Student: The target is a DUF86 domain-containing protein from Metallosphaera.

Target sequence: MEFREYYSILENASRLTMEDYMANENIRKQVRHAIGQMLRILFEVGRSLVDGDGDELMWNLMKKGYLQAPLVQEILDVITLYKSGSDEMIYVSLVRIMEDIEEAYLMLKGFASRKIS

Starting minibinder: MSKEERAKKIREEFKKFREEYWEISAKILIVSFKILDKIGGEKGYKLKVELENFLSEPYRKIAEVVSLLIQ

A model of the two together, with the target as the first chain:
């Protein structure tokens, strides 16, 4: 379960102290990679429902009613944080990041499953 | 001004709000987590999660209201 493995990386990192997280470059790199992969997986499921990429994809999912606007706006902020956030900003936001991406992923996966069946 | 032009302005202003709110929230969390890390364990972790949720609540409520104006 690829998504769940990345989610666990974020959850485990969120349980470290900030000092330990900031001192461990390998963990910080693992976290950034996991966020990127969770977003990739989210976008793959999203593209099965609508056209687009990145921010455009998220707005299209809202326009078609697959995601609510507040969650879309939170994911847009996660994308911004992933691209340009400091390690400290990412660390203090880890639980929010992992829960927001998971919520969106599960909602989209549910819609994608109904289209298949 | 048309409804569409008003909606675009609201989206732009709300984007500025979201960016500022995340920065302010992050500064509060950075300072607070240093103290909560001294508590440690499951209790310290739950307090960190509770604080993050507390700071996110006003953002989410405003986002719900704003979403009615930008669709």
């Amino acid at each position: 379960m690829e998504f769940r493995e990345y989610y666990s990386i974020l959850e485990n990192a969120s349980r470290l102290t900030m000092e330990d997280y900031m001192a461990n470059e390998n963990i910080r790199k693992q976290v950034r990679h996991a966020i990127g992969q969770m977003l990739r997986i989210l976008f793959e499921v999203g593209r099965s429902l609508v056209d687009g990429d990145g921010d455009e994809l998220m707005w299209n999912l809202m326009k078609k009613g697959y995601l609510q606007a507040p969650l879309v706006q939170e994911i847009l902020d996660v994308i911004t944080l992933y691209k340009s956030g400091s390690d400290e900003m990412i660390y203090v936001s880890l639980v929010r990041i992992m829960e927001d991406i998971e919520e969106a992923y599960l909602m989209l996966k549910g819609f994608a499953s109904r289209k298949i069946s | 001004m048309s409804k569409e032009e008003r909606a675009k302005k609201i989206r732009e202003e709300f984007k500025k709000f979201r960016e500022e709110y995340w920065e302010i929230s992050a500064k509060i969390l950075i300072v607070s987590f240093k103290i909560l890390d001294k508590i440690g364990g499951e209790k310290g972790y739950k307090l960190k999660v509770e604080l993050e949720n507390f700071l996110s609540e006003p953002y989410r409520k405003i986002a719900e209201v704003v979403s009615l104006l930008i669709q």

Tutor: All the structures and binding changes here are computed predictions, not experimental observations.

Student: What does Leu29 to Gln do, in the binder's first helix?

Tutor: Predicted binding is essentially unchanged, so Leu29 stays. Both side chains rest against the target's Val92, and glutamine adds a hydrogen bond to its backbone. That bond may only repay the cost of taking a polar group out of water.

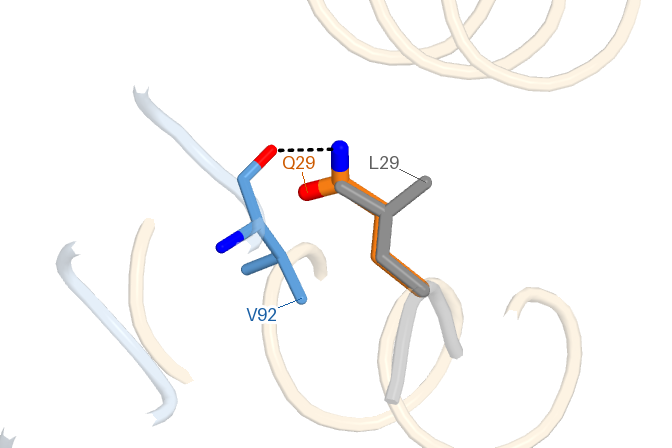
Leu29 to Gln beside target Val92, with the old side chain gray, the new one orange and the target's residues blue. Only one of the repeated predictions is pictured each time, with dashes for its possible hydrogen bonds; the text goes by what most predictions agree on, which may be fewer bonds.

Student: And Asp37 to Tyr, further along that helix?

Tutor: It is predicted to destabilize the complex greatly. Aspartate touches the target's Thr17 and hydrogen-bonds to the backbone of its Met18. Tyrosine gives up both for contact and a hydrogen bond with target Glu19, apparently a poor exchange.

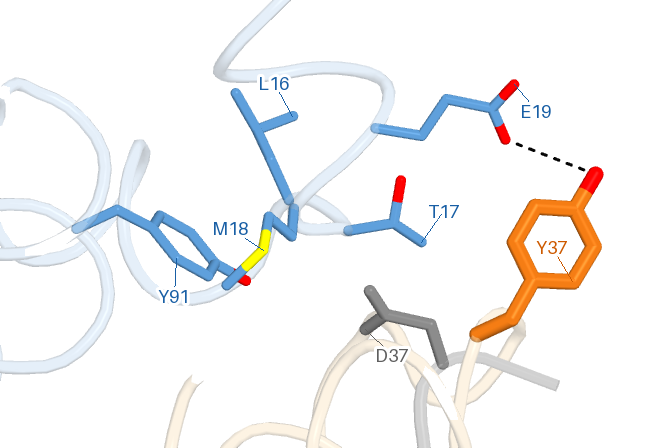
Asp37 to Tyr, with target Thr17, Met18 and Glu19.

Student: What about Asp37 to His?

Tutor: This mutant is a poorer predicted binder than the starting design. Histidine still meets the target's Thr17, but although it can form hydrogen bonds, the one to the Met18 backbone is gone.

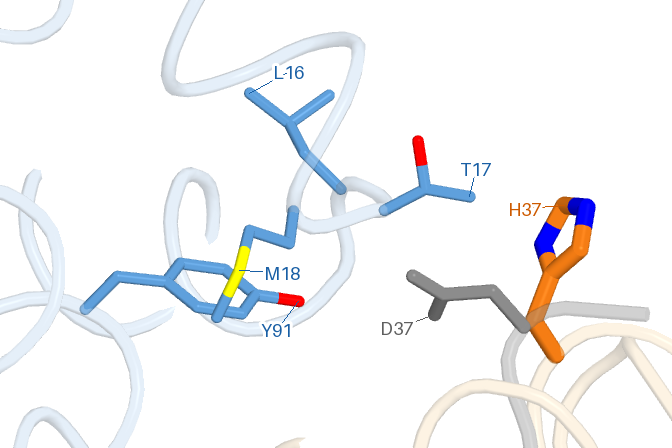
Asp37 to His, with target Thr17, Met18 and Tyr91.

Student: Asp37 to Ile?

Tutor: That is predicted to diminish binding sharply. Isoleucine also touches target Thr17, but its hydrocarbon side chain cannot hydrogen-bond to the target's backbone.

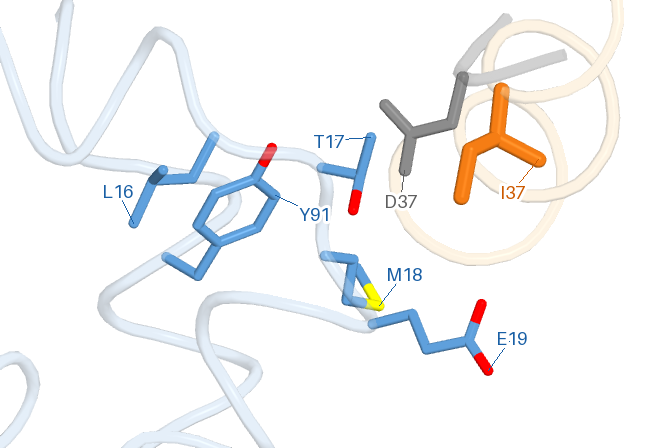
Asp37 to Ile, near target Thr17, Met18 and Glu19.

Student: And Asp37 to Leu?

Tutor: It is a far poorer predicted binder, though its placement on the target is too uncertain to describe contacts. Asp37 stays. Taken together, these mutants suggest that the site favors a short hydrogen-bond acceptor facing the target's backbone.

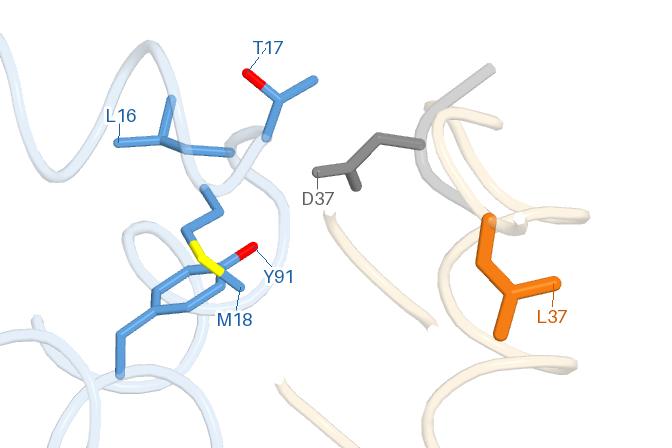
Asp37 to Leu, overlaid on the starting design's pose, with target Thr17 and Met18.

Student: How does Trp22 to Leu fare, in the middle of the first helix?

Tutor: It is predicted to stabilize the complex, and becomes the best design so far. Tryptophan spans the target's Asp77, Leu81, Ser93 and Arg96, while leucine settles against Asp77, Thr80 and Leu81. The binder's Arg18 also gains a hydrogen bond to target Gln73 and contact with Leu76. Perhaps the smaller hydrophobic side chain lets the helix seat more comfortably.

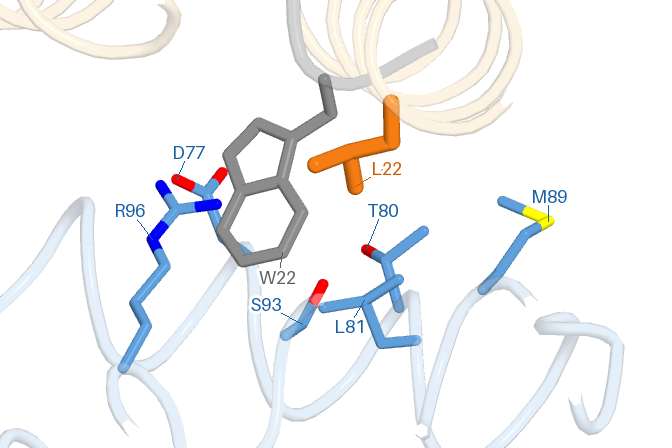
Trp22 to Leu, among target Asp77, Thr80, Leu81, Ser93 and Arg96.

Student: With Leu22 in place, what does Lys34 to Val do in the same helix?

Tutor: The mutation is predicted to diminish binding and is dropped. Lysine lies against the target's Met18, whereas valine makes no lasting contact. Lysine's long carbon chain probably supplies a reach that valine lacks.

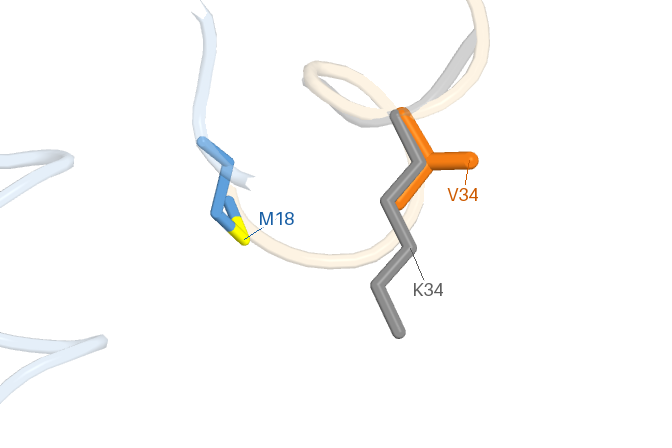
Lys34 to Val, beside target Met18.

Student: What about Arg11 to Lys, early in the first helix?

Tutor: That gives a better predicted binder, so Lys11 joins Leu22 in the best design so far. Lysine keeps the contact with target Trp59 but loses arginine's salt bridge to Glu56. Meanwhile, the binder's Lys15 forms one with target Asp55. This pairing may suit the helix better, though the contacts alone don't show why.

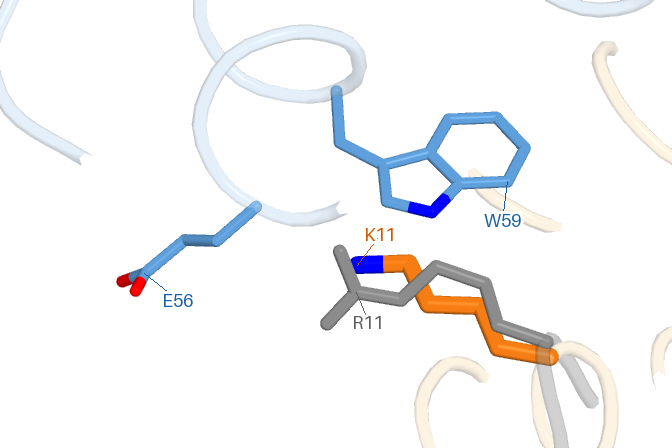
Arg11 to Lys, with target Glu56 and Trp59.

Student: And Ser56 to Arg, in the second helix?

Tutor: It is predicted to destabilize the complex, so Ser56 remains. Serine only grazes the target's Arg96. Arginine forms salt bridges with target Glu74 and Asp100, but also brings its positive charge up against Arg96, and the binder's Lys15 loses its bridge. Those costs may outweigh the new attractions.

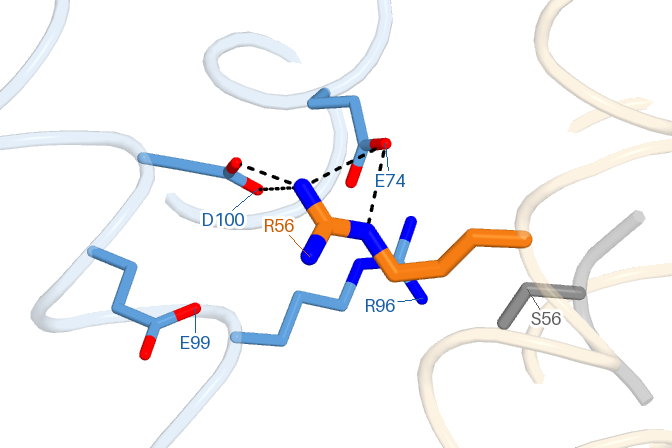
Ser56 to Arg, among target Glu74, Arg96 and Asp100.

Student: Back in the first helix, what happens with Arg18 to Asn?

Tutor: The result is a poorer predicted binder. Arginine makes a salt bridge with the target's Asp77, hydrogen-bonds to Gln73 and lies along Leu76 and Thr80. Short, neutral asparagine hardly reaches Gln73 and Asp77, so both length and charge probably matter. Arg18 is kept.

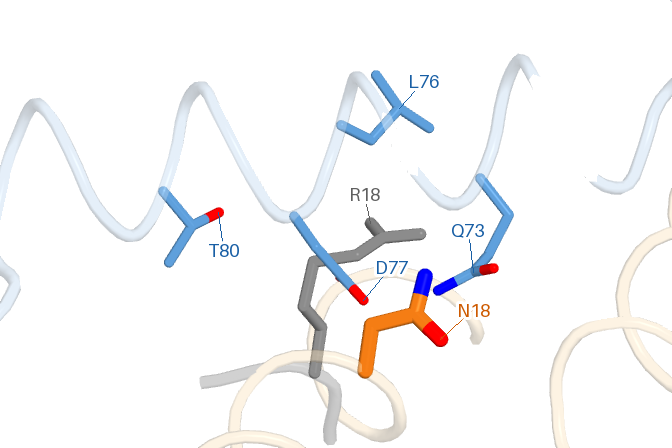
Arg18 to Asn, with target Gln73, Leu76, Asp77 and Thr80.

Student: Phe33 to Tyr, on that same helix?

Tutor: This is predicted to diminish binding greatly. Both rings sit against the target's Tyr91 and Val92, and tyrosine also reaches Met18. Its hydroxyl gains no hydrogen bond to the target, so the likely problem is an unsatisfied polar group in a hydrophobic patch.

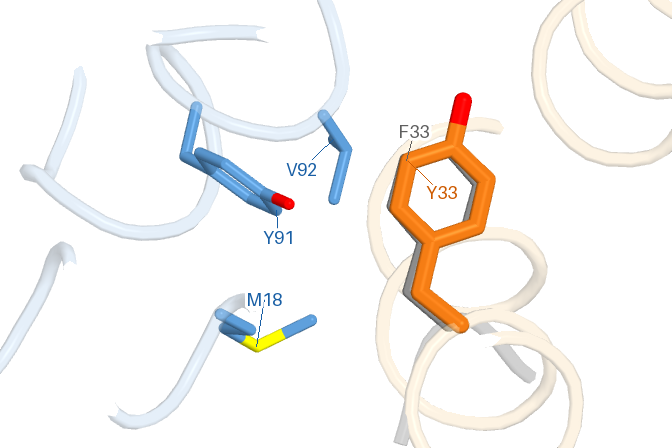
Phe33 to Tyr, beside target Met18, Tyr91 and Val92.

Student: What does Ala63 to Arg do in the second helix?

Tutor: It leaves predicted binding about where it was, and Ala63 stays. Arginine preserves the contacts with target Gln73 and adds salt bridges to Glu74 and Asp77, but it too approaches the target's Arg96. Repulsion, along with the cost of immobilizing a flexible side chain, may cancel the gain.

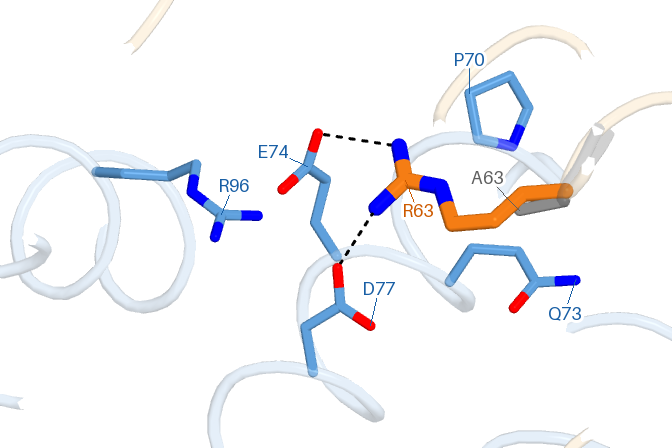
Ala63 to Arg, among target Gln73, Glu74, Asp77 and Arg96.

Student: And Ile30 to Lys, in the first helix?

Tutor: That mutation is predicted to destabilize the complex severely. Isoleucine touches the target's Met18 and Glu88. Lysine forms a salt bridge with Glu88 but abandons Met18, and the binder's Lys15 and Arg18 lose contacts too. Hydrophobic cover seems to be worth more here than a charge pair.

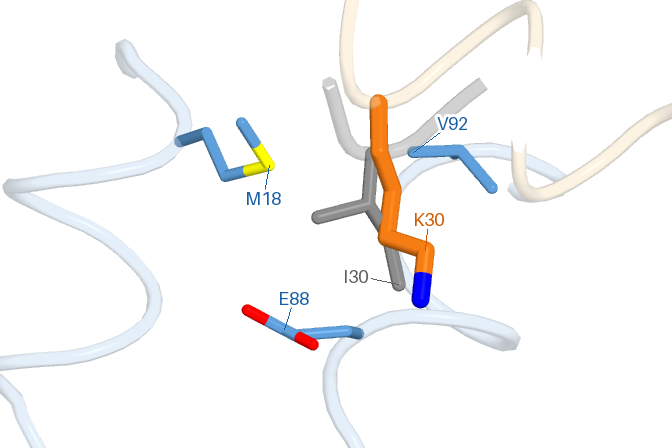
Ile30 to Lys, with target Met18, Glu88 and Val92.

Student: Next door, what about Leu29 to Tyr?

Tutor: It is a much poorer predicted binder than the best design so far. Either residue touches target Val92, so the local contacts explain little. Elsewhere, salt bridges to the target's Asp55 and Arg96 disappear. Since glutamine is tolerated here, the bulky ring may be shifting the binder.

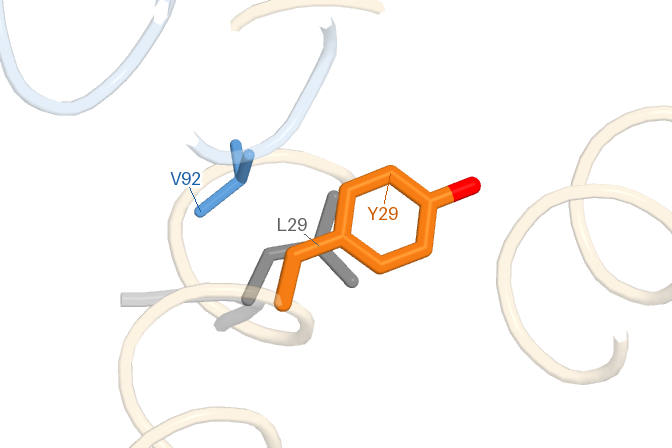
Leu29 to Tyr, beside target Val92.

Student: How does Tyr59 to Ile fare, in the second helix?

Tutor: It is predicted to boost binding, and is carried forward with Lys11 and Leu22. Tyrosine hydrogen-bonds to the target's Asp77, whereas isoleucine leans on Gln73. The binder's Phe14 gains contact with target Trp59 and Gln73, while its Arg18 trades a hydrogen bond to Gln73 for simple contact and leaves target Thr80. A closer fit around Gln73 may more than offset the lost bonds.

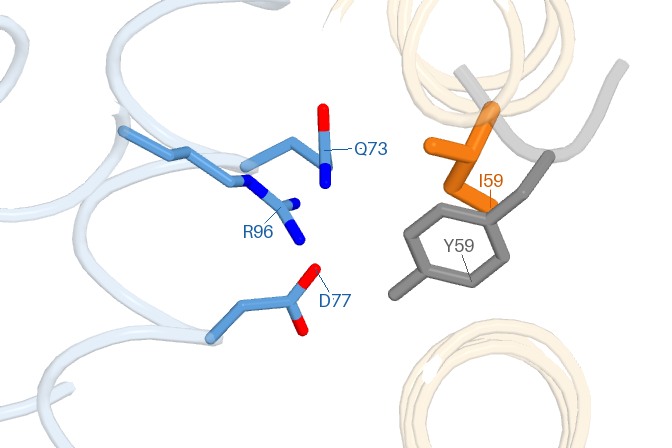
Tyr59 to Ile, with target Gln73, Asp77 and Arg96.

Student: And Glu19 to Asp, in the first helix?

Tutor: There is no appreciable change in predicted binding, so Glu19 stays. Both acids merely brush the target's Thr80, which probably explains why shortening the side chain matters so little.

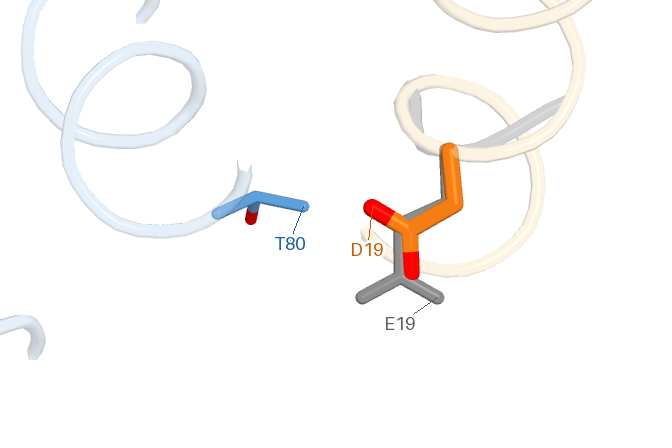
Glu19 to Asp, near target Thr80.

Student: Which design comes out best overall?

Tutor: The one combining Arg11 to Lys, Trp22 to Leu and Tyr59 to Ile. It is a far better predicted binder than the starting design, and its interface is modelled with confidence.

Final sequence: MSKEERAKKIKEEFKKFREEYLEISAKILIVSFKILDKIGGEKGYKLKVELENFLSEPIRKIAEVVSLLIQ

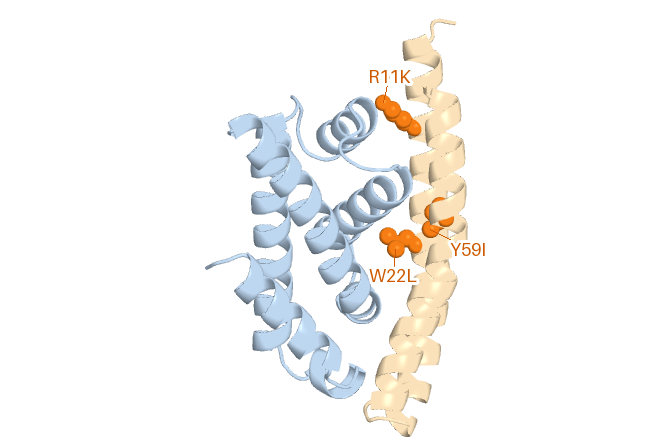
The final complex, with the target pale blue, the binder pale orange and the binder's Lys11, Leu22 and Ile59 side chains as orange spheres.

Student: So what does this target want from a binder?

Tutor: The predictions favor hydrophobic side chains over the target's Met18, Tyr91 and Val92, supplied by the binder's Ile30 and Phe33, with leucine or the similarly sized glutamine at 29. Beside them, they favor a long side chain at 34, and Asp37 for its hydrogen bond to the target's backbone.

Along the target helix running through Gln73 and Leu81, they favor the binder's long, positive Arg18 paired with target Asp77, and medium aliphatic residues over large aromatics at binder positions 22 and 59. Lysine is preferred to arginine at 11, next to target Trp59.

They argue against a hydroxyl on the ring at 33, lysine at 30, a bulky ring at 29, and shortening 18 or 34. Extra salt bridges bring no predicted benefit when they put a positive charge near the target's Arg96 or replace hydrophobic contact with its Met18.